# Interface mutations in a minibinder against a DUF2911 protein

The target is a DUF2911 domain-containing protein from Bacteroidota.

Target sequence: MKKILILFALLTAGTAIEGLAQKVLPSPKCVLTQTVGLTDITITYYRPGLKGRELDKLAKPGKVWRTGANNATEFKISNPITIGGQELPAGTYSLYSIPGDDEWTLIINKKLSWGTQYDEKQDVMRFPAKATRWDEKVETFTINISDIDKNGKDANLELRWGNVSVKAPFTVSK

Starting binder sequence: MYTIEELEQLLDELDDKYLFGLVEEVEDFDSPIPPFEDPEIQKAFKEYISYGRQWKEAKKKQQ

A model of the two together, with the target as the first chain:
Amino acid sequence: MKKILILFALLTAGTAIEGLAQKVLPSPKCVLTQTVGLTDITITYYRPGLKGRELDKLAKPGKVWRTGANNATEFKISNPITIGGQELPAGTYSLYSIPGDDEWTLIINKKLSWGTQYDEKQDVMRFPAKATRWDEKVETFTINISDIDKNGKDANLELRWGNVSVKAPFTVSK
Amino acid sequence: MYTIEELEQLLDELDDKYLFGLVEEVEDFDSPIPPFEDPEIQKAFKEYISYGRQWKEAKKKQQ
Repeated sequence: MKKILILFALLTAGTAIEGLAQKVLPSPKCVLTQTVGLTDITITYYRPGLKGRELDKLAKPGKVWRTGANNATEFKISNPITIGGQELPAGTYSLYSIPGDDEWTLIINKKLSWGTQYDEKQDVMRFPAKATRWDEKVETFTINISDIDKNGKDANLELRWGNVSVKAPFTVSK
Repeated sequence: MYTIEELEQLLDELDDKYLFGLVEEVEDFDSPIPPFEDPEIQKAFKEYISYGRQWKEAKKKQQ
């Protein structure tokens, strides 16, 4: 009797493993590397699709959102930057956000974990970012480093999903 | 026993199909499971917590 129960548990686990190895990930991984001036910015994140769902049901206004899917969005900088009027030292951080109407709050945090395991006590900084609405709909959540200035120092951290665009300007130290 | 990659894949699938927007504030995978009316969502949430705990334990051993 005990040996038969153990076999059933193992078979159930085996079938789950087999199905897993053949599947396309719903929220594919992206690694973006962008140089601004002499600073490398690397963003590693998983990109959910809307898939007919309402943006405000996925990235809920007033609630902390993992700013992607799966693992926390990682934001790595090779030199210090100024963002949200504050200096951020070189390092690897997680990026969270609180969606809003005309303004989102962006959150830089030290915890690198599964994205839902946000720990407010590990916040490095919070700052506002301007949110605008566009007619063009972005199906797959997108993070860019945009508006890279010819002065070699200034750019925007940009989030796009659905009809929303969020931009936070930053300046590299070099 | 699942690898970290397999656990992340299982969590992704549960999120995408059932749970995205419902589990955004799950801390340390210790949250009580709410009484959802839909039995598929209730089951998905139980699996998510279970895989999340396994993922956390596997990440701890990797350190």

None of the binders described here has been made or assayed, and all structures and binding effects are computed predictions.

1. With F20N, the binder is expected to bind less tightly. In the binder's loop, Phe20 lies against Pro48, Leu58, Ala69 and Trp161 of the target, whereas the mutant cannot be placed reliably. A small polar amide is probably a poor substitute for an aromatic ring in this hydrophobic site. The starting design remains the parent sequence, the best so far and the basis for further mutation.

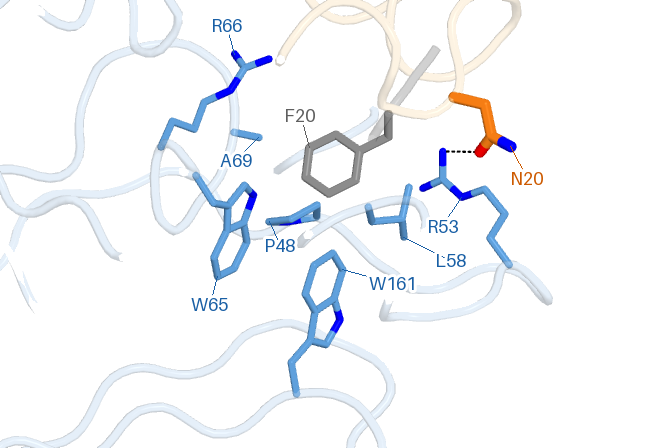
F20N near target Pro48, Leu58, Ala69 and Trp161, with the old side chain in gray, the new one in orange and target residues in blue. Only one of the repeated predictions is pictured each time, with dashes for its possible hydrogen bonds; the description keeps to bonds found in a majority of the models.

2. In the Q9L+D12W+K56H mutant, the predicted association is weaker than in the parent sequence. In helix 1, Gln9 hydrogen-bonds to the backbone of target Leu20, and Asp12 to target Ser27 and Asn70; Lys56, in helix 2, only grazes target Gln117. The mutant's binding mode is uncertain. Losing the helix 1 hydrogen bonds is a plausible cause, but the mutations cannot be separated, and none is kept.

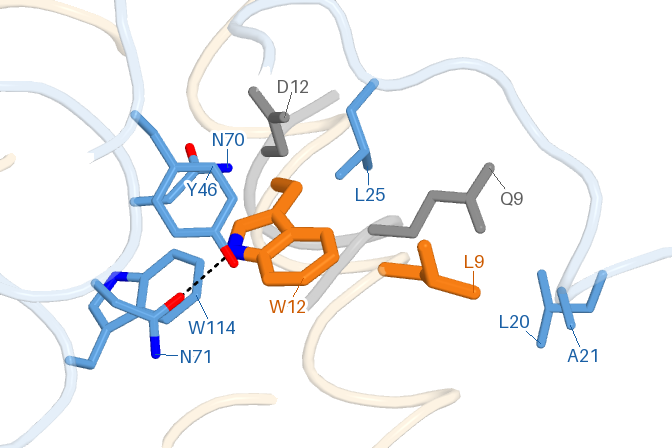
D12W and Q9L near target Leu20, Leu25, Asn70 and Asn71.

3. The E24M mutant is predicted to bind about as well as the parent sequence. Loop residue Glu24 forms a salt bridge with target Arg66, while methionine instead rests along target Val64, Trp65, Arg66 and Thr116. Elsewhere, binder Val23 gains contact with Thr116, and binder Glu8 loses its hydrogen bond to target Asn71. Added packing may offset the lost polar interactions, and Glu24 stays.

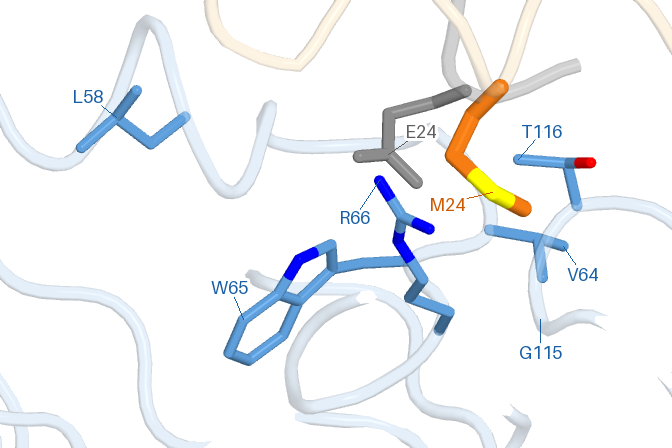
E24M beside target Val64, Trp65, Arg66 and Thr116.

4. For E6H, the computed change in binding is a decrease. Glu6, in helix 1, makes only glancing contact with target Ile17, yet the mutant has no dependable placement. The contacts do not explain this result, and the mutation is dropped.

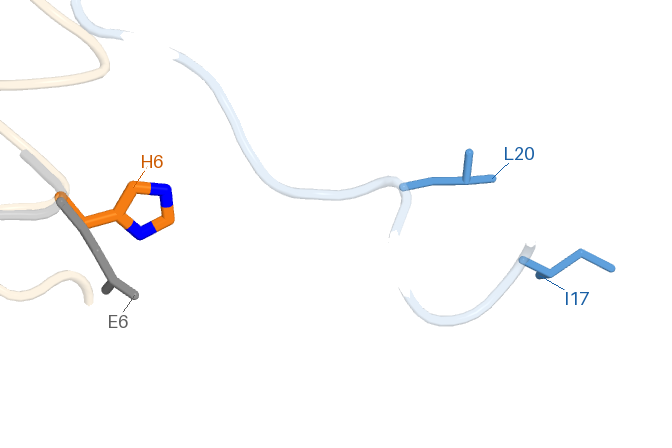
E6H near target Ile17 and Leu20.

5. With E27S, tighter binding is expected. Loop residue Glu27 skims target Thr116, Gln117 and Tyr118, and serine skims only Thr116 and Gln117. Binder Val23 gains contact with Thr116, while the binder's Glu8 and Phe20 lose target Asn71 and Trp161, respectively. The smaller, neutral side chain may let the loop settle, although the contacts offer no clear explanation. This mutant becomes the parent sequence.

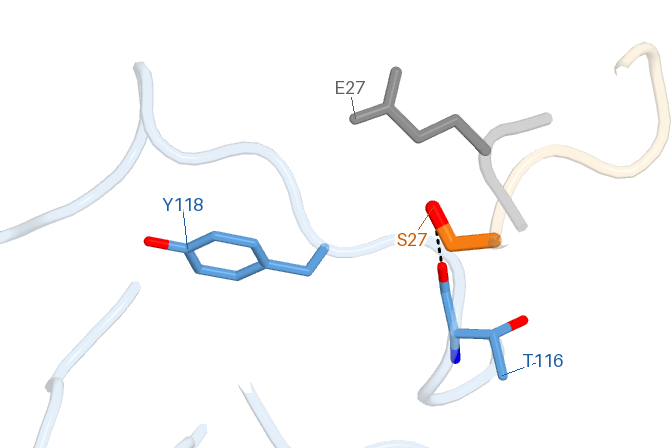
E27S beside target Thr116 and Tyr118.

6. In the E25Y mutant, the modelled interaction is far weaker than in the parent sequence. Glu25, in the loop, pairs with target Lys60, and no reliable complex emerges with tyrosine. The mutation removes a charge and adds a bulky ring, which may be difficult to accommodate here. It is not retained.

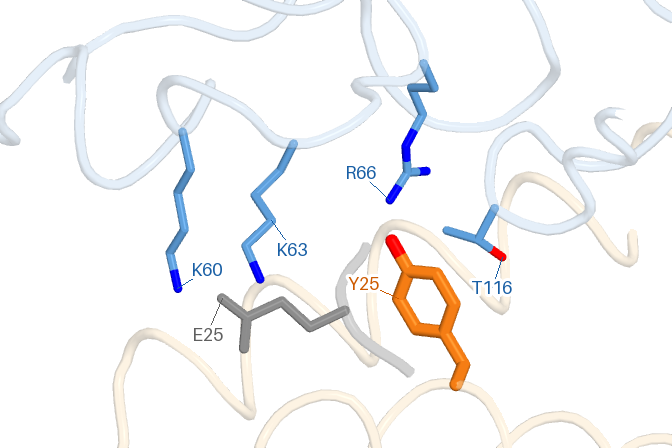
E25Y, laid onto the parent's pose, near target Lys60, Lys63 and Arg66.

7. The D16N mutant is predicted to bind the target less well. Asp16, in helix 1, forms salt bridges with target Lys51 and Arg53. Asparagine preserves the contact with target Pro26 and the backbone hydrogen bond to Arg53, but offers Lys51 only a hydrogen bond and forms neither salt bridge. Because the two side chains are so similar in shape, the charge is probably what matters. Asp16 is kept.

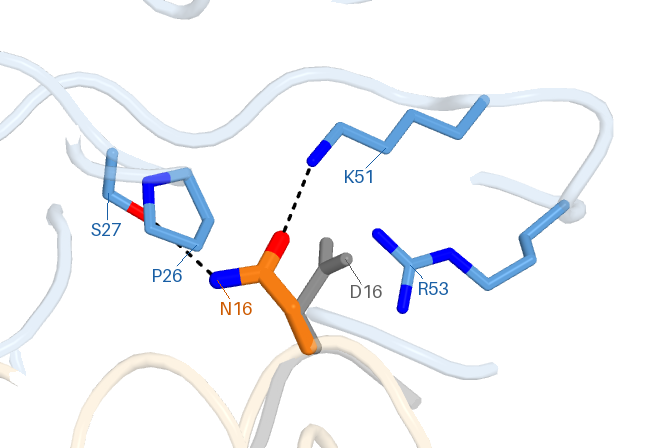
D16N beside target Pro26, Lys51 and Arg53.

8. For D12I, the predicted change in binding is a large decrease. Binder Asp12 sits against target Pro26 and hydrogen-bonds to Asn70 and to both the side chain and backbone of Ser27. Isoleucine can satisfy none of these polar groups, which likely explains why the mutant finds no convincing position. The same reasoning fits the earlier mutant containing D12W. The parent sequence is unchanged.

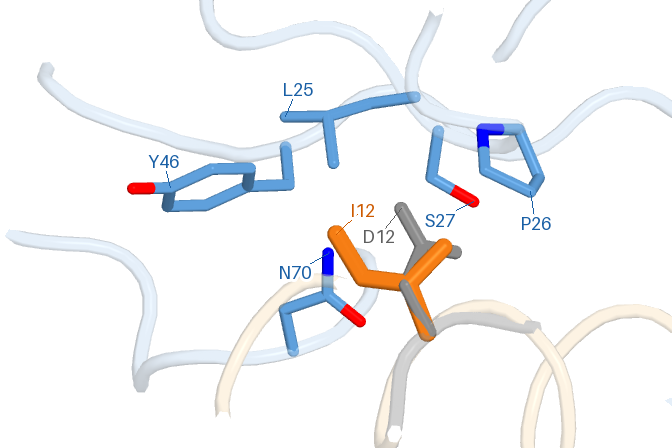
D12I, laid onto the parent's pose, near target Pro26, Ser27 and Asn70.

9. With E24D, the binder is expected to bind more tightly. Glu24 touches target Trp65 and pairs with Arg66; aspartate gives up the former contact but keeps the salt bridge. Being one methylene shorter, it may hold the charge in place with less flexibility to lose on binding. E24D joins E27S in the parent sequence.

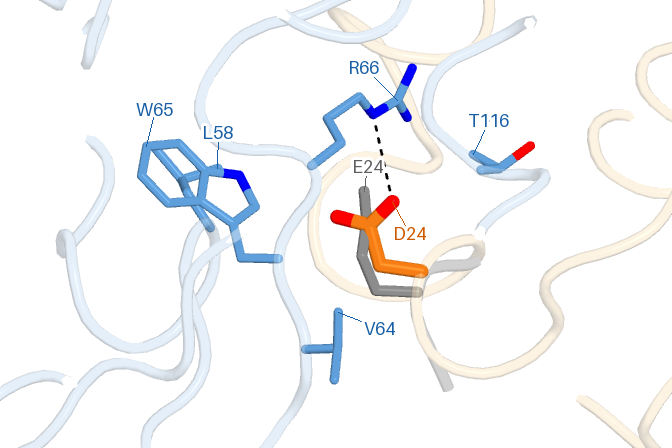
E24D beside target Trp65 and Arg66.

10. In the L11N+L22A+S27D mutant, predicted binding is much weaker. Leu11, in helix 1, lies against target Trp114. In the loop, Leu22 brushes target Lys60 and Ser27 now makes a backbone hydrogen bond to target Gln117. The mutant's position is unresolved. A polar residue facing the tryptophan ring and the return of an acid at position 27 could each contribute, and all three mutations are discarded.

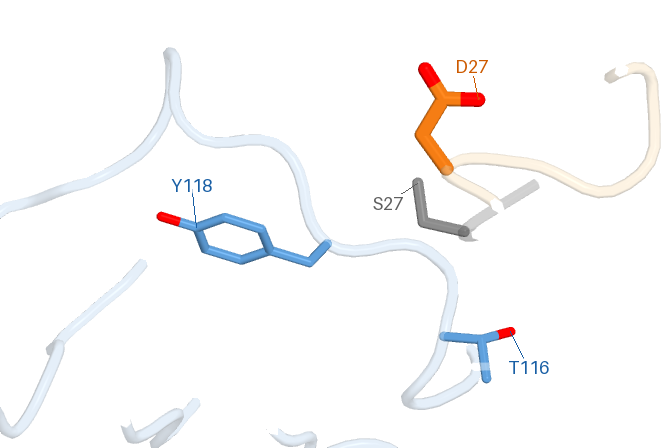
S27D near target Thr116 and Tyr118.

11. The E6W+Q9V+Y48I mutant is predicted to bind far worse. Binder Glu6 has no persistent target contact, Gln9 leans on target Lys23 and Leu25, and Tyr48, in helix 2, hydrogen-bonds to target Trp114. No trustworthy arrangement is found for the mutant. Isoleucine lacks the tyrosine hydroxyl, and β-branched residues are less suited to helices, but no single cause is isolated. The parent sequence stands.

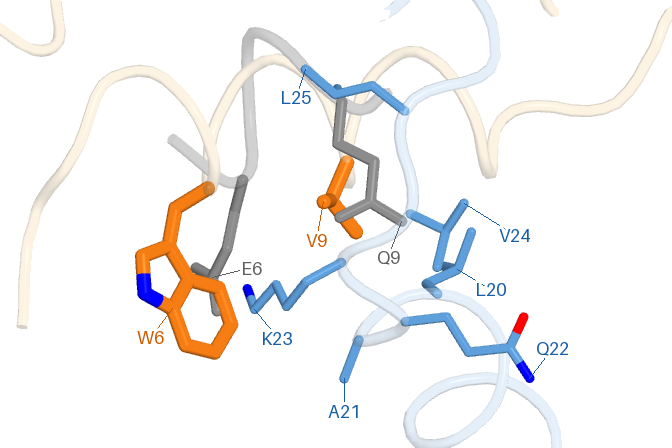
Q9V and E6W, laid onto the parent's pose, near target Leu20, Lys23 and Leu25.

12. For G21E, the computed effect is a steep decrease in binding. Gly21 follows Phe20 in the loop and lightly contacts target Lys57, Leu58 and Lys60. Despite these nearby positive charges, the glutamate mutant cannot be positioned with confidence. The loop may need a backbone conformation that favors glycine, or there may be no room for a side chain. Gly21 remains.

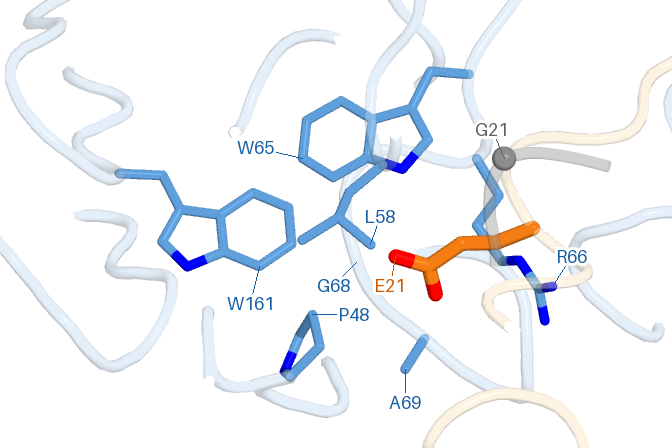
G21E, laid onto the parent's pose, near target Leu58, Trp65, Arg66 and Ala69.

13. With L22I+V23T+V26H, the binder is expected to hold the target more tightly. At loop position 23, valine's contact with target Thr116 gives way to a hydrogen bond from threonine to target Arg66. Ile22 loses leucine's faint contact with target Lys60, and neither valine nor histidine at position 26 engages the target steadily. Binder Phe29 also gains a backbone hydrogen bond to target Gln117. The new hydrogen bonds may explain the gain, but credit belongs to the set, which enters the parent sequence.

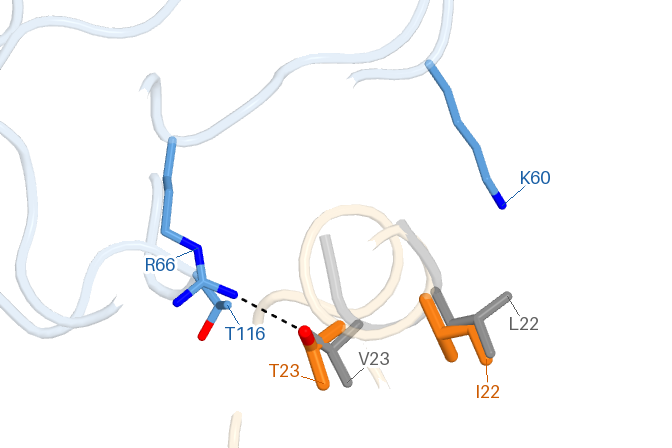
V23T and L22I near target Lys60, Arg66 and Thr116.

14. In the D16E+T23L+D24E mutant, the modelled association is far weaker. Binder Asp16 bridges target Lys51 and Arg53, while Thr23 and Asp24 both engage target Arg66, with Asp24 now also hydrogen-bonding to its backbone. The mutant lacks a well-defined binding mode. Both charges survive, so the longer reach of the acids, the missing hydroxyl or their combination may be responsible. None is carried forward.

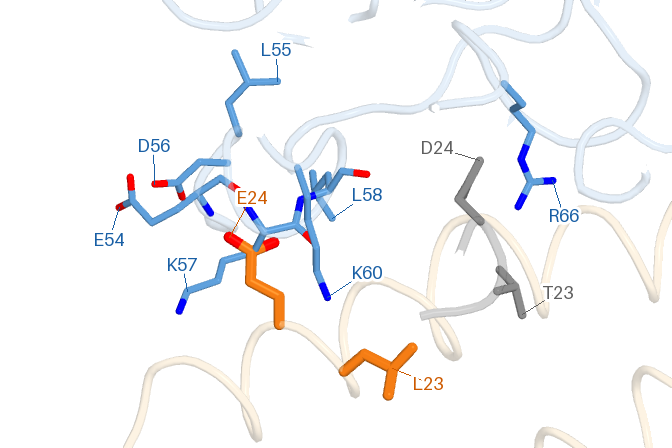
D24E and T23L, laid onto the parent's pose, near target Lys57, Leu58, Lys60 and Arg66.

15. The D24I mutant is predicted to bind much worse and has no reliable placement. Isoleucine can make neither the salt bridge nor the hydrogen bond that binder Asp24 forms with target Arg66. Methionine was tolerated here in an earlier parent, so charge alone is an incomplete explanation. A branched side chain may fit less readily than a flexible one, or the altered loop may depend more on aspartate. Asp24 stays.

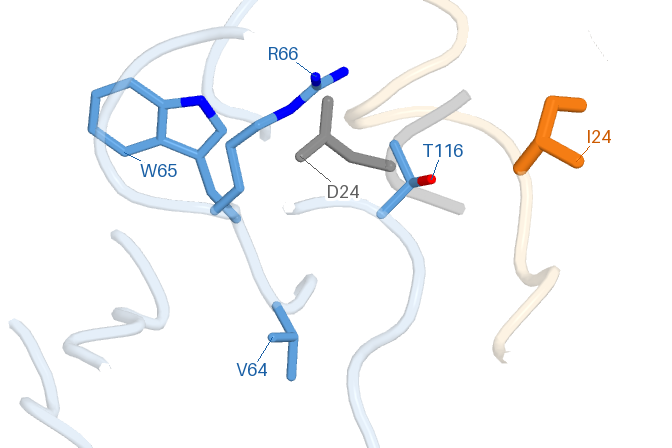
D24I, laid onto the parent's pose, near target Val64, Trp65 and Arg66.

16. For E25Q+P35K, the predicted change in binding is an increase. Gln25 retains glutamate's contact with target Lys63 but loses the salt bridge to Lys60, and binder Ser27 loses its backbone hydrogen bond to target Gln117. Loop position 35 makes no steady target contact as proline or lysine. These contacts do not account for the gain, but they suggest that E25Y suffered from more than the loss of charge. Both mutations pass into the parent sequence.

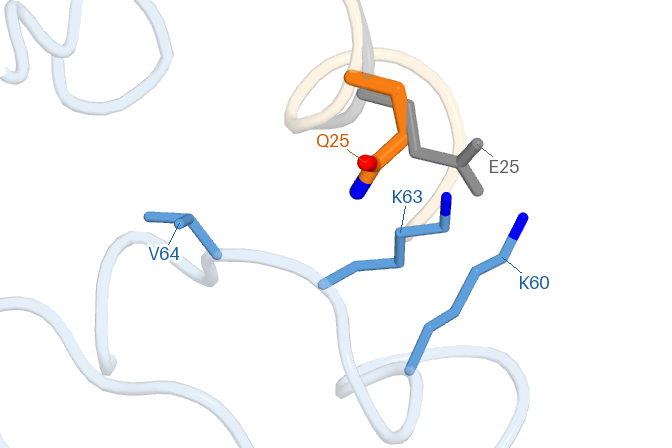
E25Q beside target Lys60, Lys63 and Val64.

17. With E8D+L11M+F29Y, the binder is expected to bind far less tightly. In the parent, Glu8, Leu11 and Phe29 all contact target Trp114, while Glu8 also hydrogen-bonds to target Asn71 and Phe29 to Gln117. The mutant shifts across the target, so that Asp8 and Met11 meet target Lys57 and Tyr29 meets Arg53. Altering three neighbors of Trp114 together probably disrupts an anchor, and the set is rejected.

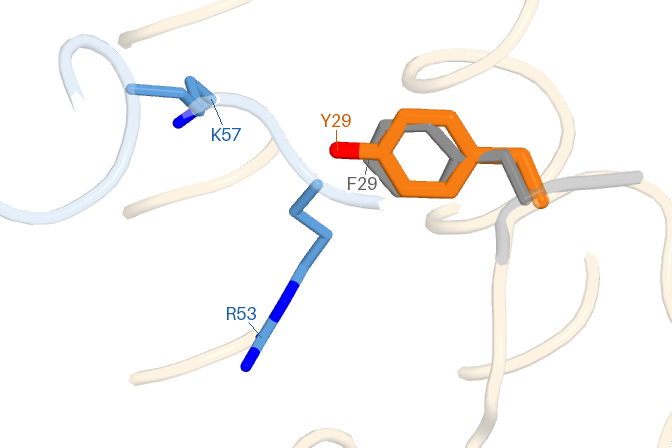
F29Y, with the old binder laid onto the new pose, near target Arg53 and Lys57.

18. In the L11M+D15E+Y48H mutant, predicted binding is weaker than in the parent sequence. Met11 maintains contact with target Trp114. Glu15, in helix 1, keeps aspartate's salt bridge to target Arg66 and also reaches Trp114, and binder Ser27 regains its backbone hydrogen bond to target Gln117. His48, however, only grazes Trp114, where tyrosine formed a hydrogen bond. That loss may outweigh the gains, although it is not tested alone. The mutations are not kept.

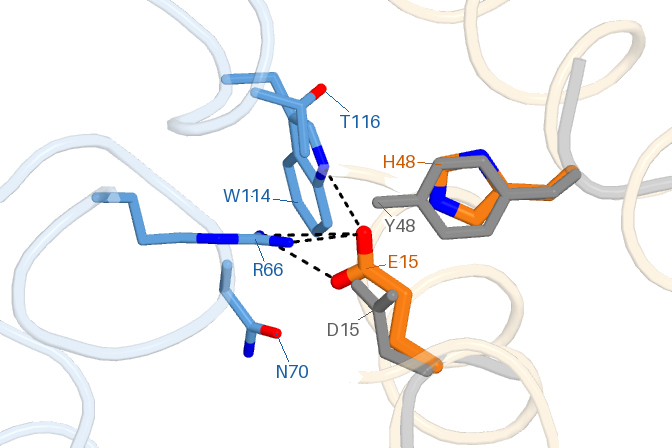
D15E and Y48H near target Arg66, Asn70 and Trp114.

The best design overall is mutant 16, which carries L22I+V23T+E24D+E25Q+V26H+E27S+P35K. It is predicted to bind far better than the starting design, with a confidently modelled interface.

Final binder sequence: MYTIEELEQLLDELDDKYLFGITDQHSDFDSPIPKFEDPEIQKAFKEYISYGRQWKEAKKKQQ

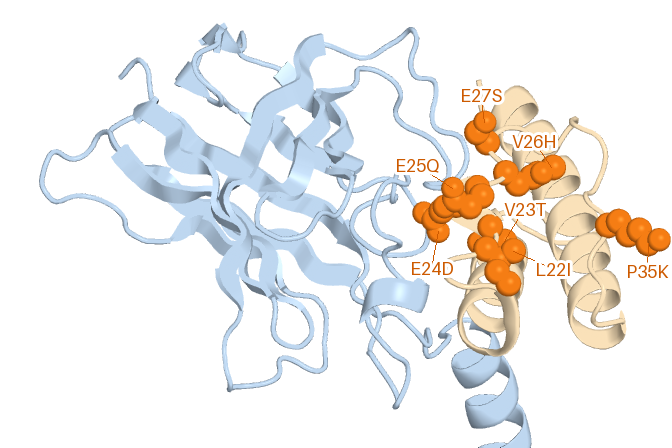
The final complex, with the target in pale blue, the binder in pale orange and side chains that differ from the start as orange spheres.

For this target, the predictions favor short acids at binder positions 12, 16 and 24. Asp12 hydrogen-bonds to target Ser27 and Asn70, Asp16 pairs with Lys51 and Arg53, and Asp24 engages Arg66 together with binder Asp15 and Thr23. They also favor a large hydrophobic residue, Phe20, against target Pro48, Leu58 and Ala69, followed by glycine at position 21. Target Trp114 is surrounded by the binder's Glu8, Leu11, Phe29, Tyr48 and Trp55, an arrangement that appears worth preserving, including the Tyr48 hydrogen bond, although these residues are never varied singly.

The modelled gains all come from loop mutations, among which a small neutral residue suits position 27 and glutamine is compatible with position 25. The predictions argue against neutralizing Asp16, placing branched hydrophobic residues at 12 or 24, making position 20 small and polar, adding a side chain at 21, or putting a bulky ring at 25.